Side-chain swaps in a minibinder against a Nocardiopsis GCN5-related N-acetyltransferase

The starting design was a 64-residue minibinder that sat against a GCN5-related N-acetyltransferase from Nocardiopsis, mainly through its N-terminal loop and first helix. All structures and binding outcomes here were computed predictions, and none was measured in an experiment.

Target sequence: MLIRTAVPEDGPAVADVEVRSWRAAYPGIVPQDYLDAMDAAERGARWSDWIAGAARPGAELLLAEDGAGVVAFACFAPVEEGGEGAGGTAGPCELEAFFSVPETWGSGVNRRLIADVHRAVAGAGYGEAVLWVLRDNPRARRFYAAHGWEADGAVTEEGPLNGAVLPRLRYRRGF

Starting binder sequence: QKYNLRERLNDYELWEFSLWLIKKLMREEGITDKEEIRKILQEEFGIYSAKFDKIFEEAKKEVQ

The two are predicted to dock like this:
């Protein structure tokens, strides 16, 4: 298995991973007509643009590939807080996406990918990274905790009018 | 049946589904009124987002 920085030509392969992950994880949870309508070509064009538009210093998409093709990816970008900082990495980055194809779930691919994400984040000059995880996703929370991330006390709350709050927890890691 | 997508999707996924839904409502249902669309997202899908204004404007640009 090889882990490398994506180039814009990888957009279709990145989209394939994402679409396959959605279609495996979300039947019965997300409307089936959305899952059926997902367009890997359209999604791939948007990922190609994101990868090419990583003109922002410190943004990167990493992918994992094996003999069958691209099987996982992750991306990070600077957190934009109140203006431009020196060099673009003075503040934390955010791990914005982390996906793998269902055939690799439980195989150790995600463990290897997050290790390379950590190296790339540190190599880009960040001292810290953040991510947001659903409070009610214990598998994801255990995964990030096992890899050195900790909840930092920040919570995002958006709920229905008069309804329950469904918090997301921010996790943080130092480098 | 109503969905609770805010409970099940992370912020990236919620943005992507919402964008698709708003575009579908505009293109296929002819529903373009912002507050009507907001109500559909909230009441049928359990989607409440401070970013709704941004998602709506992005969908509008992409439908053009």
């Amino acid at each position: 298995m090889l882990i490398r920085t994506a180039v814009p030509e990888d957009g279709p392969a990145v989209a394939d991973v994402e679409v396959r992950s959605w279609r495996a994880a979300y039947p019965g949870i997300v409307p089936q007509d959305y899952l059926d309508a997902m367009d890997a070509a359209e999604r791939g064009a948007r990922w190609s643009d994101w990868i090419a538009g990583a003109a922002r210093p410190g943004a990167e998409l990493l992918l994992a590939e094996d003999g069958a093709g691209v099987v996982a990816f992750a991306c990070f970008a600077p957190v934009e807080e109140g203006g431009e900082g020196a060099g673009g990495t003075a503040g934390p980055c955010e791990l914005e996406a982390f996906f793998s194809v269902p055939e690799t779930w439980g195989s150790g691919v995600n463990r290897r990918l997050i290790a390379d994400v950590h190296r790339a984040v540190a190599g880009a000059g960040y001292g810290e990274a953040v991510l947001w995880v659903l409070r009610d996703n214990p598998r994801a929370r255990r995964f990030y905790a096992a890899h050195g991330w900790e909840a930092d006390g920040a919570v995002t709350e958006e709920g229905p009018l008069n309804g329950a709050v469904l918090p997301r927890l921010r996790y943080r890691r130092g480098f | 049946q109503k969905y609770n997508l805010r409970e099940r999707l992370n912020d990236y996924e919620l943005w992507e589904f919402s964008l698709w839904l708003i575009k579908k409502l505009m293109r296929e249902e002819g529903i373009t009124d912002k507050e009507e669309i907001r109500k559909i997202l909230q009441e049928e899908f359990g989607i409440y987002s401070a970013k709704f204004d941004k998602i709506f404007e992005e969908a509008k640009k992409e439908v053009q």

The binder's N-terminal loop lay across the target's Ile29, Val30 and Pro31 and also reached its Glu158, Leu166 and Arg168. The first helix faced the target's aromatic Trp22, Tyr26 and Tyr34, and paired acidic side chains with target arginines. Each mutant below was made from the running best, initially this design, and compared with it.

Y3P was predicted to weaken binding. Tyr3, in the binder's N-terminal loop, had rested against target Pro31, and the proline mutant could not be placed reliably. Proline removes the aromatic ring and restricts the backbone, and either change could have mattered.

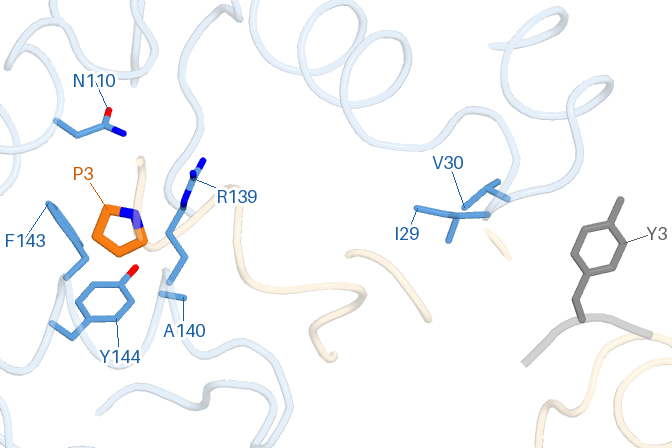
Y3P overlaid on the starting pose, with the old side chain gray, the new one orange and target residues, including Ile29, Val30 and Phe143, blue. Each close-up shows one of several predicted models, with close polar atoms joined by dashes; only those that persist from model to model count as bonds in the text.

Y3M, at the same position, was also expected to reduce affinity. No trustworthy pose emerged to show whether methionine kept the contact with target Pro31. Since a flexible hydrophobic chain did not substitute either, the tyrosine ring itself probably contributed.

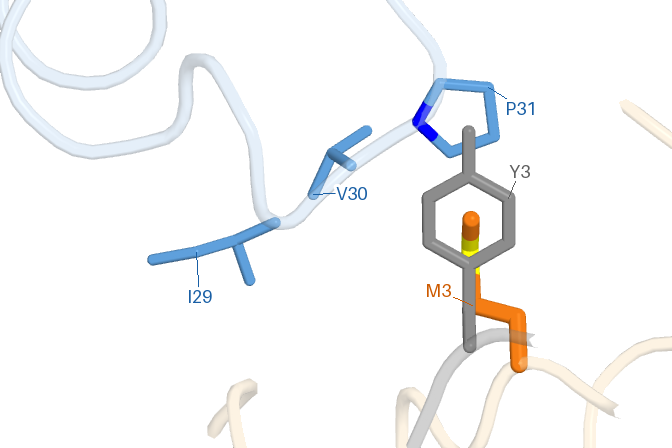
Y3M beside target Ile29, Val30 and Pro31.

R8K was expected to be a far stronger binder and became the running best. Arginine and lysine at this loop position both leaned on target Ile29, and both carry a positive charge on a long aliphatic stem. The contacts did not explain so large a difference.

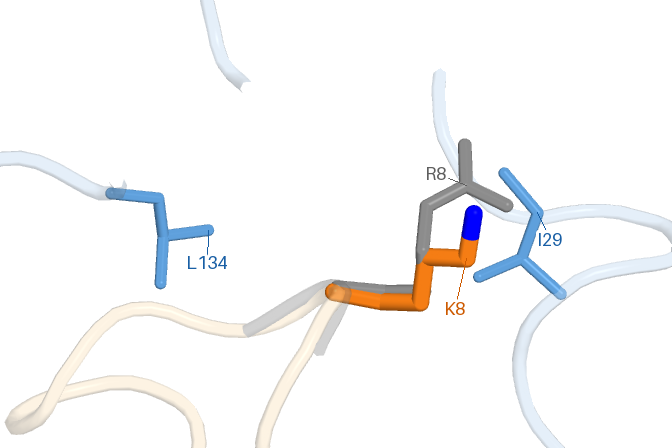
R8K with target Ile29 and Leu134.

With E7I, the modelled interface deteriorated sharply. The binder's loop residue Glu7 had lain against target Leu166, whereas the isoleucine mutant had no dependable placement. Isoleucine might seem a natural partner for leucine, but its branching next to the backbone, or the loss of charge, may have disfavored the loop's bound shape.

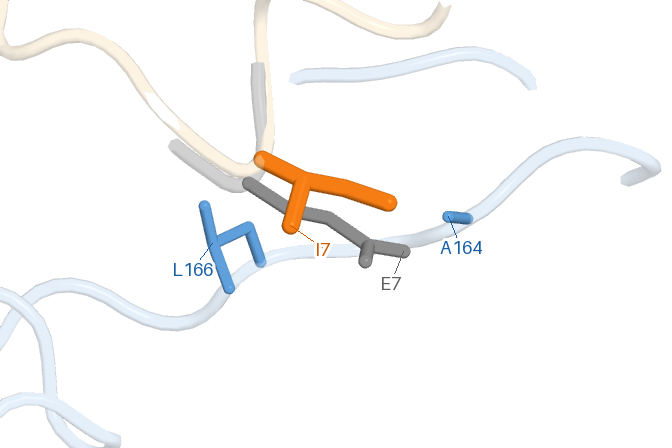
E7I near target Ala164 and Leu166.

L5M was predicted to weaken binding greatly. Leu5 in the binder's loop had made a hydrophobic contact with target Val30, and with methionine the binding mode became uncertain. Both residues are nonpolar, which suggested that leucine's compact, branched shape mattered here.

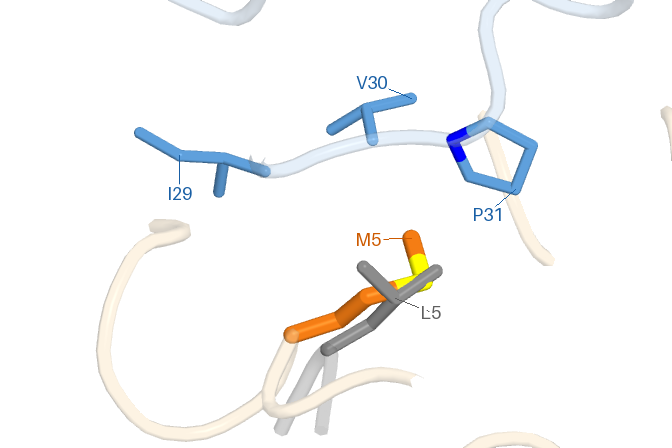
L5M alongside target Ile29, Val30 and Pro31.

R6S was expected to enhance affinity by a wide margin, and it joined R8K in the running best. The binder's Arg6 had formed a salt bridge with target Glu158 and a hydrogen bond to that residue's backbone, but it also pressed against target Arg168, bringing like charges together. Serine gave up the Glu158 interactions, touched target Leu166 and kept the loop's backbone hydrogen bond to Arg168. Relief from repulsion and crowding plausibly outweighed the lost salt bridge.

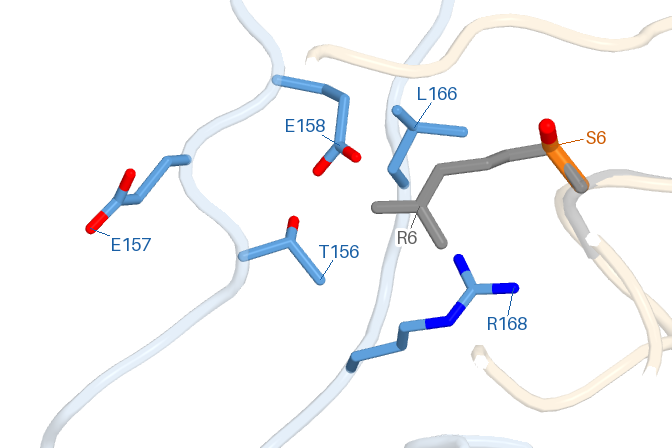
R6S among target Glu158, Leu166 and Arg168.

F17H, in the first helix, was expected to be a much weaker binder. The binder's Phe17 had nestled against target Val30, Pro31 and Tyr34, and the histidine version could not be positioned with confidence. A smaller, polar ring was probably a poor match for this largely nonpolar patch.

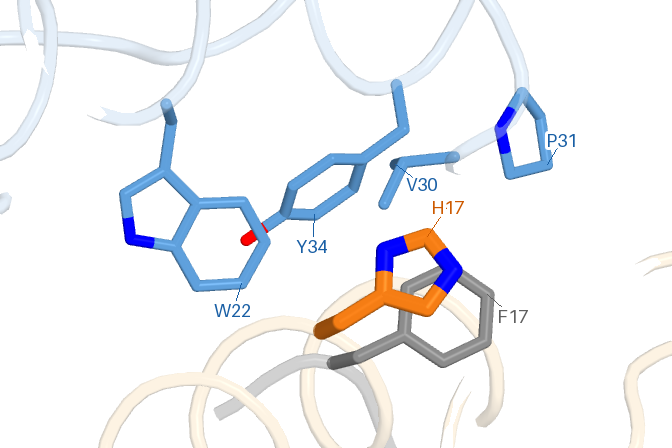
F17H facing target Trp22, Val30, Pro31 and Tyr34.

The modelled interface deteriorated badly with Y48E. In the running best, Tyr48, in the loop after the binder's second helix, lay against target Leu166. Glutamate only grazed target Leu161, and binder Ser6 lost its contact with Leu166 as well. Replacing a broad ring with a carboxylate likely removed useful cover from this hydrophobic part of the target loop.

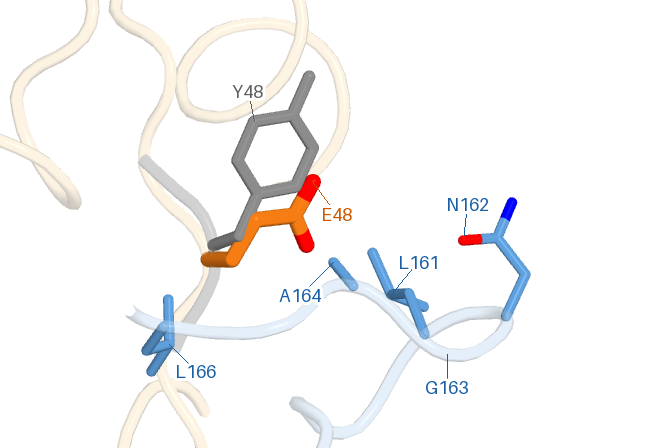
Y48E by the target loop containing Leu161, Ala164 and Leu166.

F45Y was predicted to strengthen binding and was carried forward with R6S and R8K. Either ring at this position in the binder's second helix sat against target Pro31, while the contact between binder Ser6 and target Leu166 disappeared. Aromatic faces pair well with proline, but no new contact accounted for the benefit of the hydroxyl.

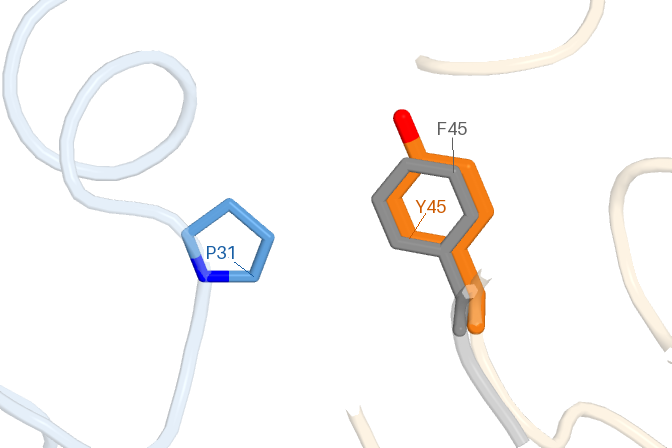
F45Y next to target Pro31.

K8R left predicted binding about the same, so lysine stayed. Both side chains again met target Ile29. Undoing the earlier swap did not undo its large gain, so lysine's advantage may have depended on the surrounding sequence, which at that stage still included binder Arg6 and Phe45.

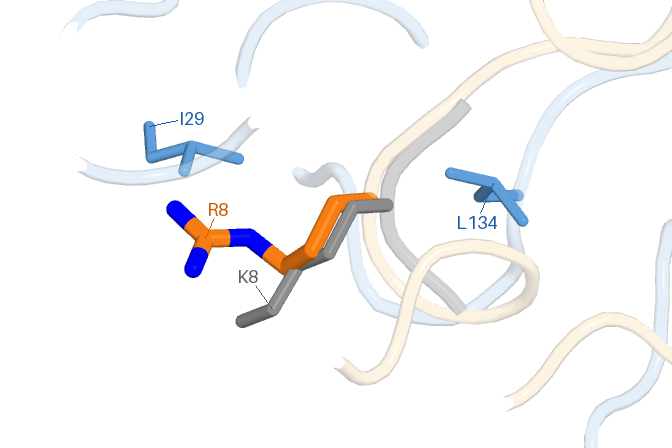
K8R with target Ile29 and Leu134.

With F17L, expected affinity was essentially unchanged, and the running best kept phenylalanine. Leucine retained the contacts with target Val30 and Tyr34 and traded Pro31 for Trp22, while binder Tyr3 gained a contact with Val30. Set beside the histidine result, this suggested that the helix position needed nonpolar bulk more than an aromatic ring.

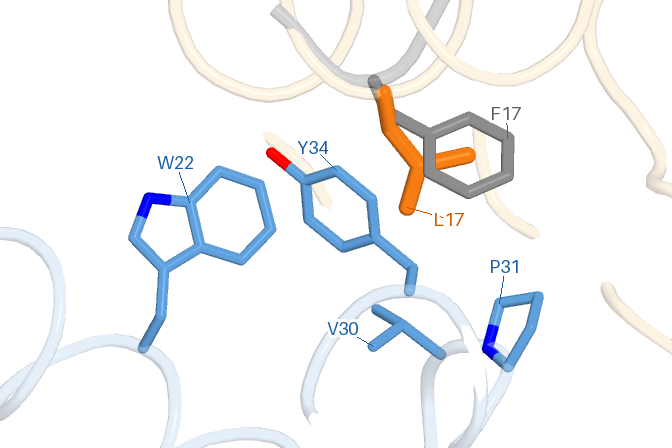
F17L amid target Trp22, Val30, Pro31 and Tyr34.

E13L was expected to reduce affinity severely. Glu13 in the binder's first helix had fitted against target Trp22 and Tyr26 and hydrogen-bonded to the latter, whereas the leucine mutant yielded no reliable complex. Leucine offers hydrophobic surface but no side-chain hydrogen bond, so that polar link was probably important even in these aromatic surroundings.

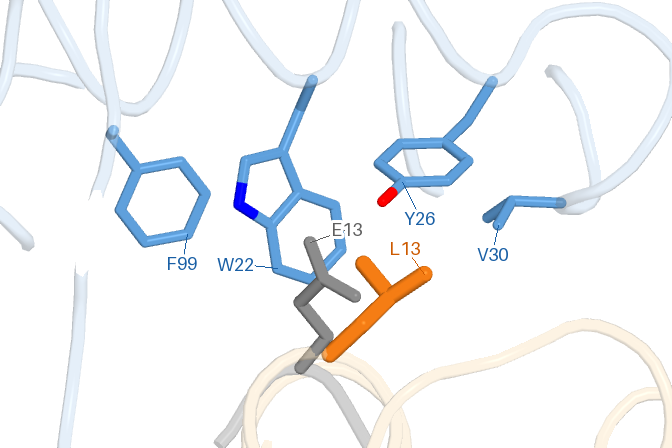
E13L with target Trp22, Tyr26, Val30 and Phe99.

A50L made no appreciable difference to predicted binding and was not kept. Ala50, in the loop after the binder's second helix, had hydrogen-bonded through its backbone to target Glu158. Leucine touched target Thr156 instead, perhaps a roughly even exchange.

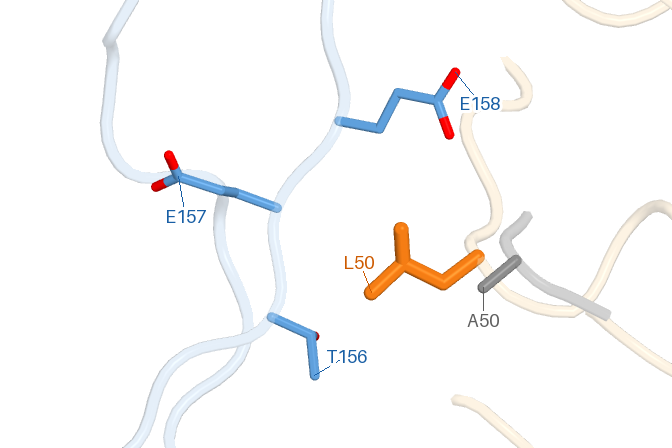
A50L near target Thr156, Glu157 and Glu158.

S6F was expected to be a weaker binder. Serine's contact had been its backbone hydrogen bond to target Arg168. Phenylalanine kept that bond and spread over target Glu158, Gly159, Pro160, Pro167 and Arg168, but the neighboring binder Glu7 lost its contact with target Leu166. The ring may have shifted the binder's loop, and since serine had also outperformed arginine, a small residue seemed to suit this spot.

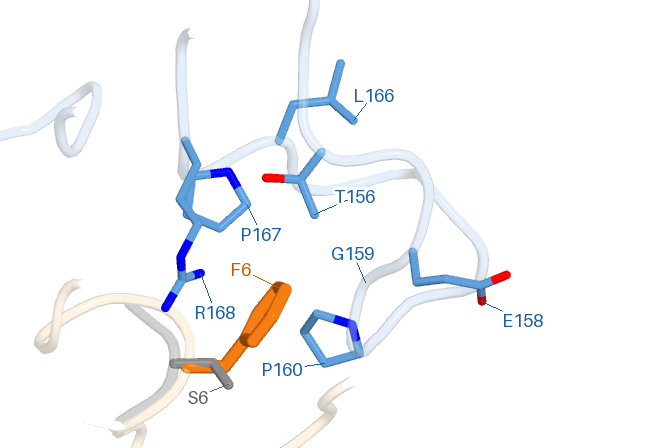
S6F beside target residues including Glu158, Pro160, Leu166 and Arg168.

Shortening an acidic side chain with E16D was predicted to weaken binding. From the binder's first helix, Glu16 had lain along target Arg43 and formed salt bridges with it and Arg46. Aspartate kept the Arg43 bridge and hydrogen-bonded to target Tyr34, but it lost Arg46 and sat close to the like-charged target Glu18. Elsewhere, binder Phe17 lost touch with target Val30, while binder Tyr3, Tyr12 and Ala50 picked up target Val30, Ala97 and Glu158, respectively. Those additions apparently did not offset the poorer charge pairing.

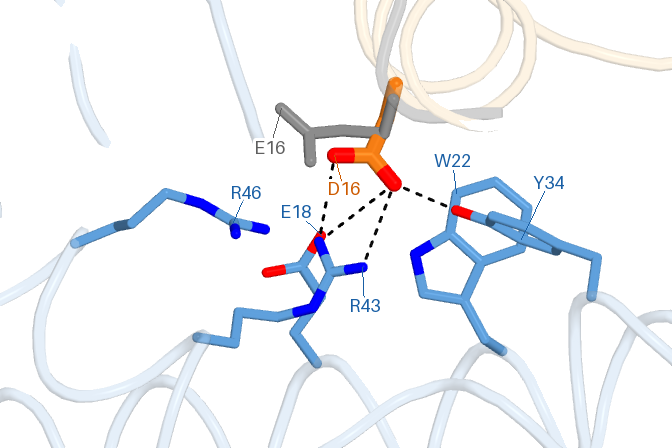
E16D among target Glu18, Tyr34, Arg43 and Arg46.

Y45W made the modelled interface deteriorate greatly. Tryptophan still met target Pro31, as tyrosine had, but binder Leu5 and Phe17 both came away from target Val30, and binder Glu7 from target Leu166. The larger ring may have wedged the binder out of position, at a cost spread well beyond the swapped residue.

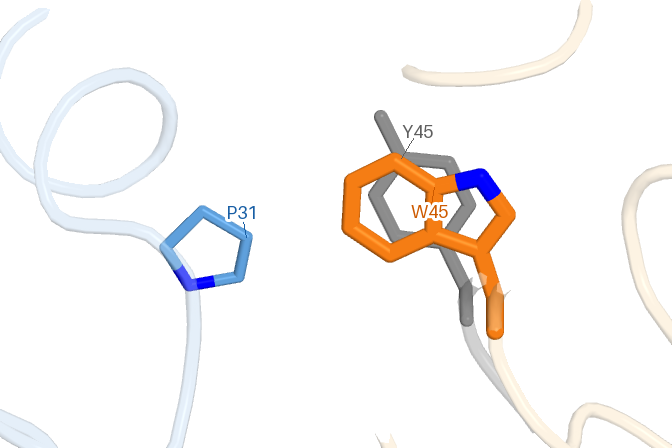
Y45W next to target Pro31.

Y12M was expected to be a far weaker binder. Tyr12 in the binder's first helix had tucked against target Glu18, Trp47 and Phe99, with a hydrogen bond to Glu18, and the methionine mutant's placement was too uncertain to interpret. Methionine lacks both the ring and the hydroxyl, so their contributions could not be separated.

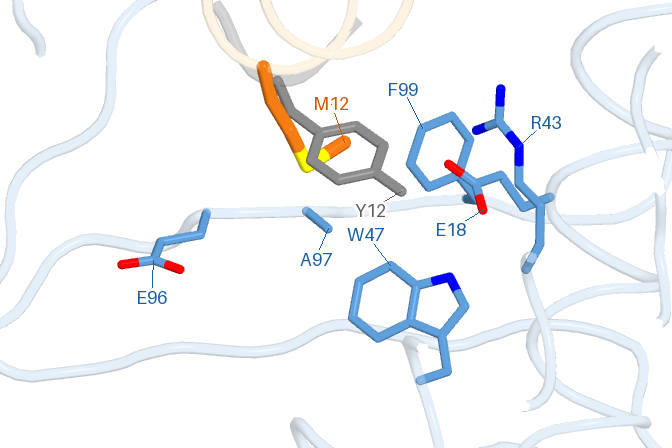
Y12M with target residues including Glu18, Trp47 and Phe99.

The best design overall carried R6S, R8K and F45Y. It was expected to be a far stronger binder than the starting design, and its interface was modelled with confidence.

Final binder sequence: QKYNLSEKLNDYELWEFSLWLIKKLMREEGITDKEEIRKILQEEYGIYSAKFDKIFEEAKKEVQ

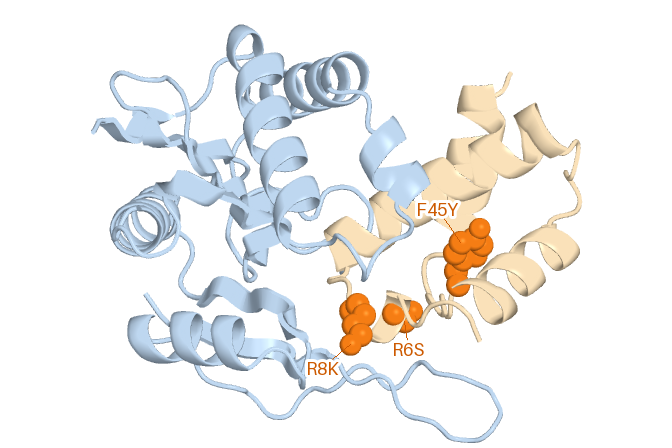
The whole final complex, with the target pale blue, the binder pale orange and the side chains changed by R6S, R8K and F45Y as orange spheres.

For this target, the predictions favored a first helix that combined well-placed polar groups with hydrophobic bulk. That meant tyrosine at binder position 12 for target Glu18, Trp47 and Phe99, glutamate at 13 for target Tyr26, and glutamate at 16, long enough to reach target Arg43 and Arg46. Position 17 accepted phenylalanine or leucine against target Val30 and Tyr34. The binder's Leu9, Asp11 and Trp20 also sat in the interface but were never varied.

Outside that helix, the predictions favored tyrosines at binder positions 3 and 45 against target Pro31, leucine at 5 against target Val30, glutamate at 7 beside target Leu166, and tyrosine at 48 along the target loop from Gly159 to Leu166. Binder position 6 did best with a small, neutral serine next to target Arg168. Position 8 took lysine or, in the final background, arginine, and position 50 tolerated alanine or leucine. The changes to avoid were positive charge or bulk at 6, a polar ring at 17, an acid at 48, an oversized ring at 45, and aliphatic replacements at 7, 12 or 13, however hydrophobic the neighboring target surface looked.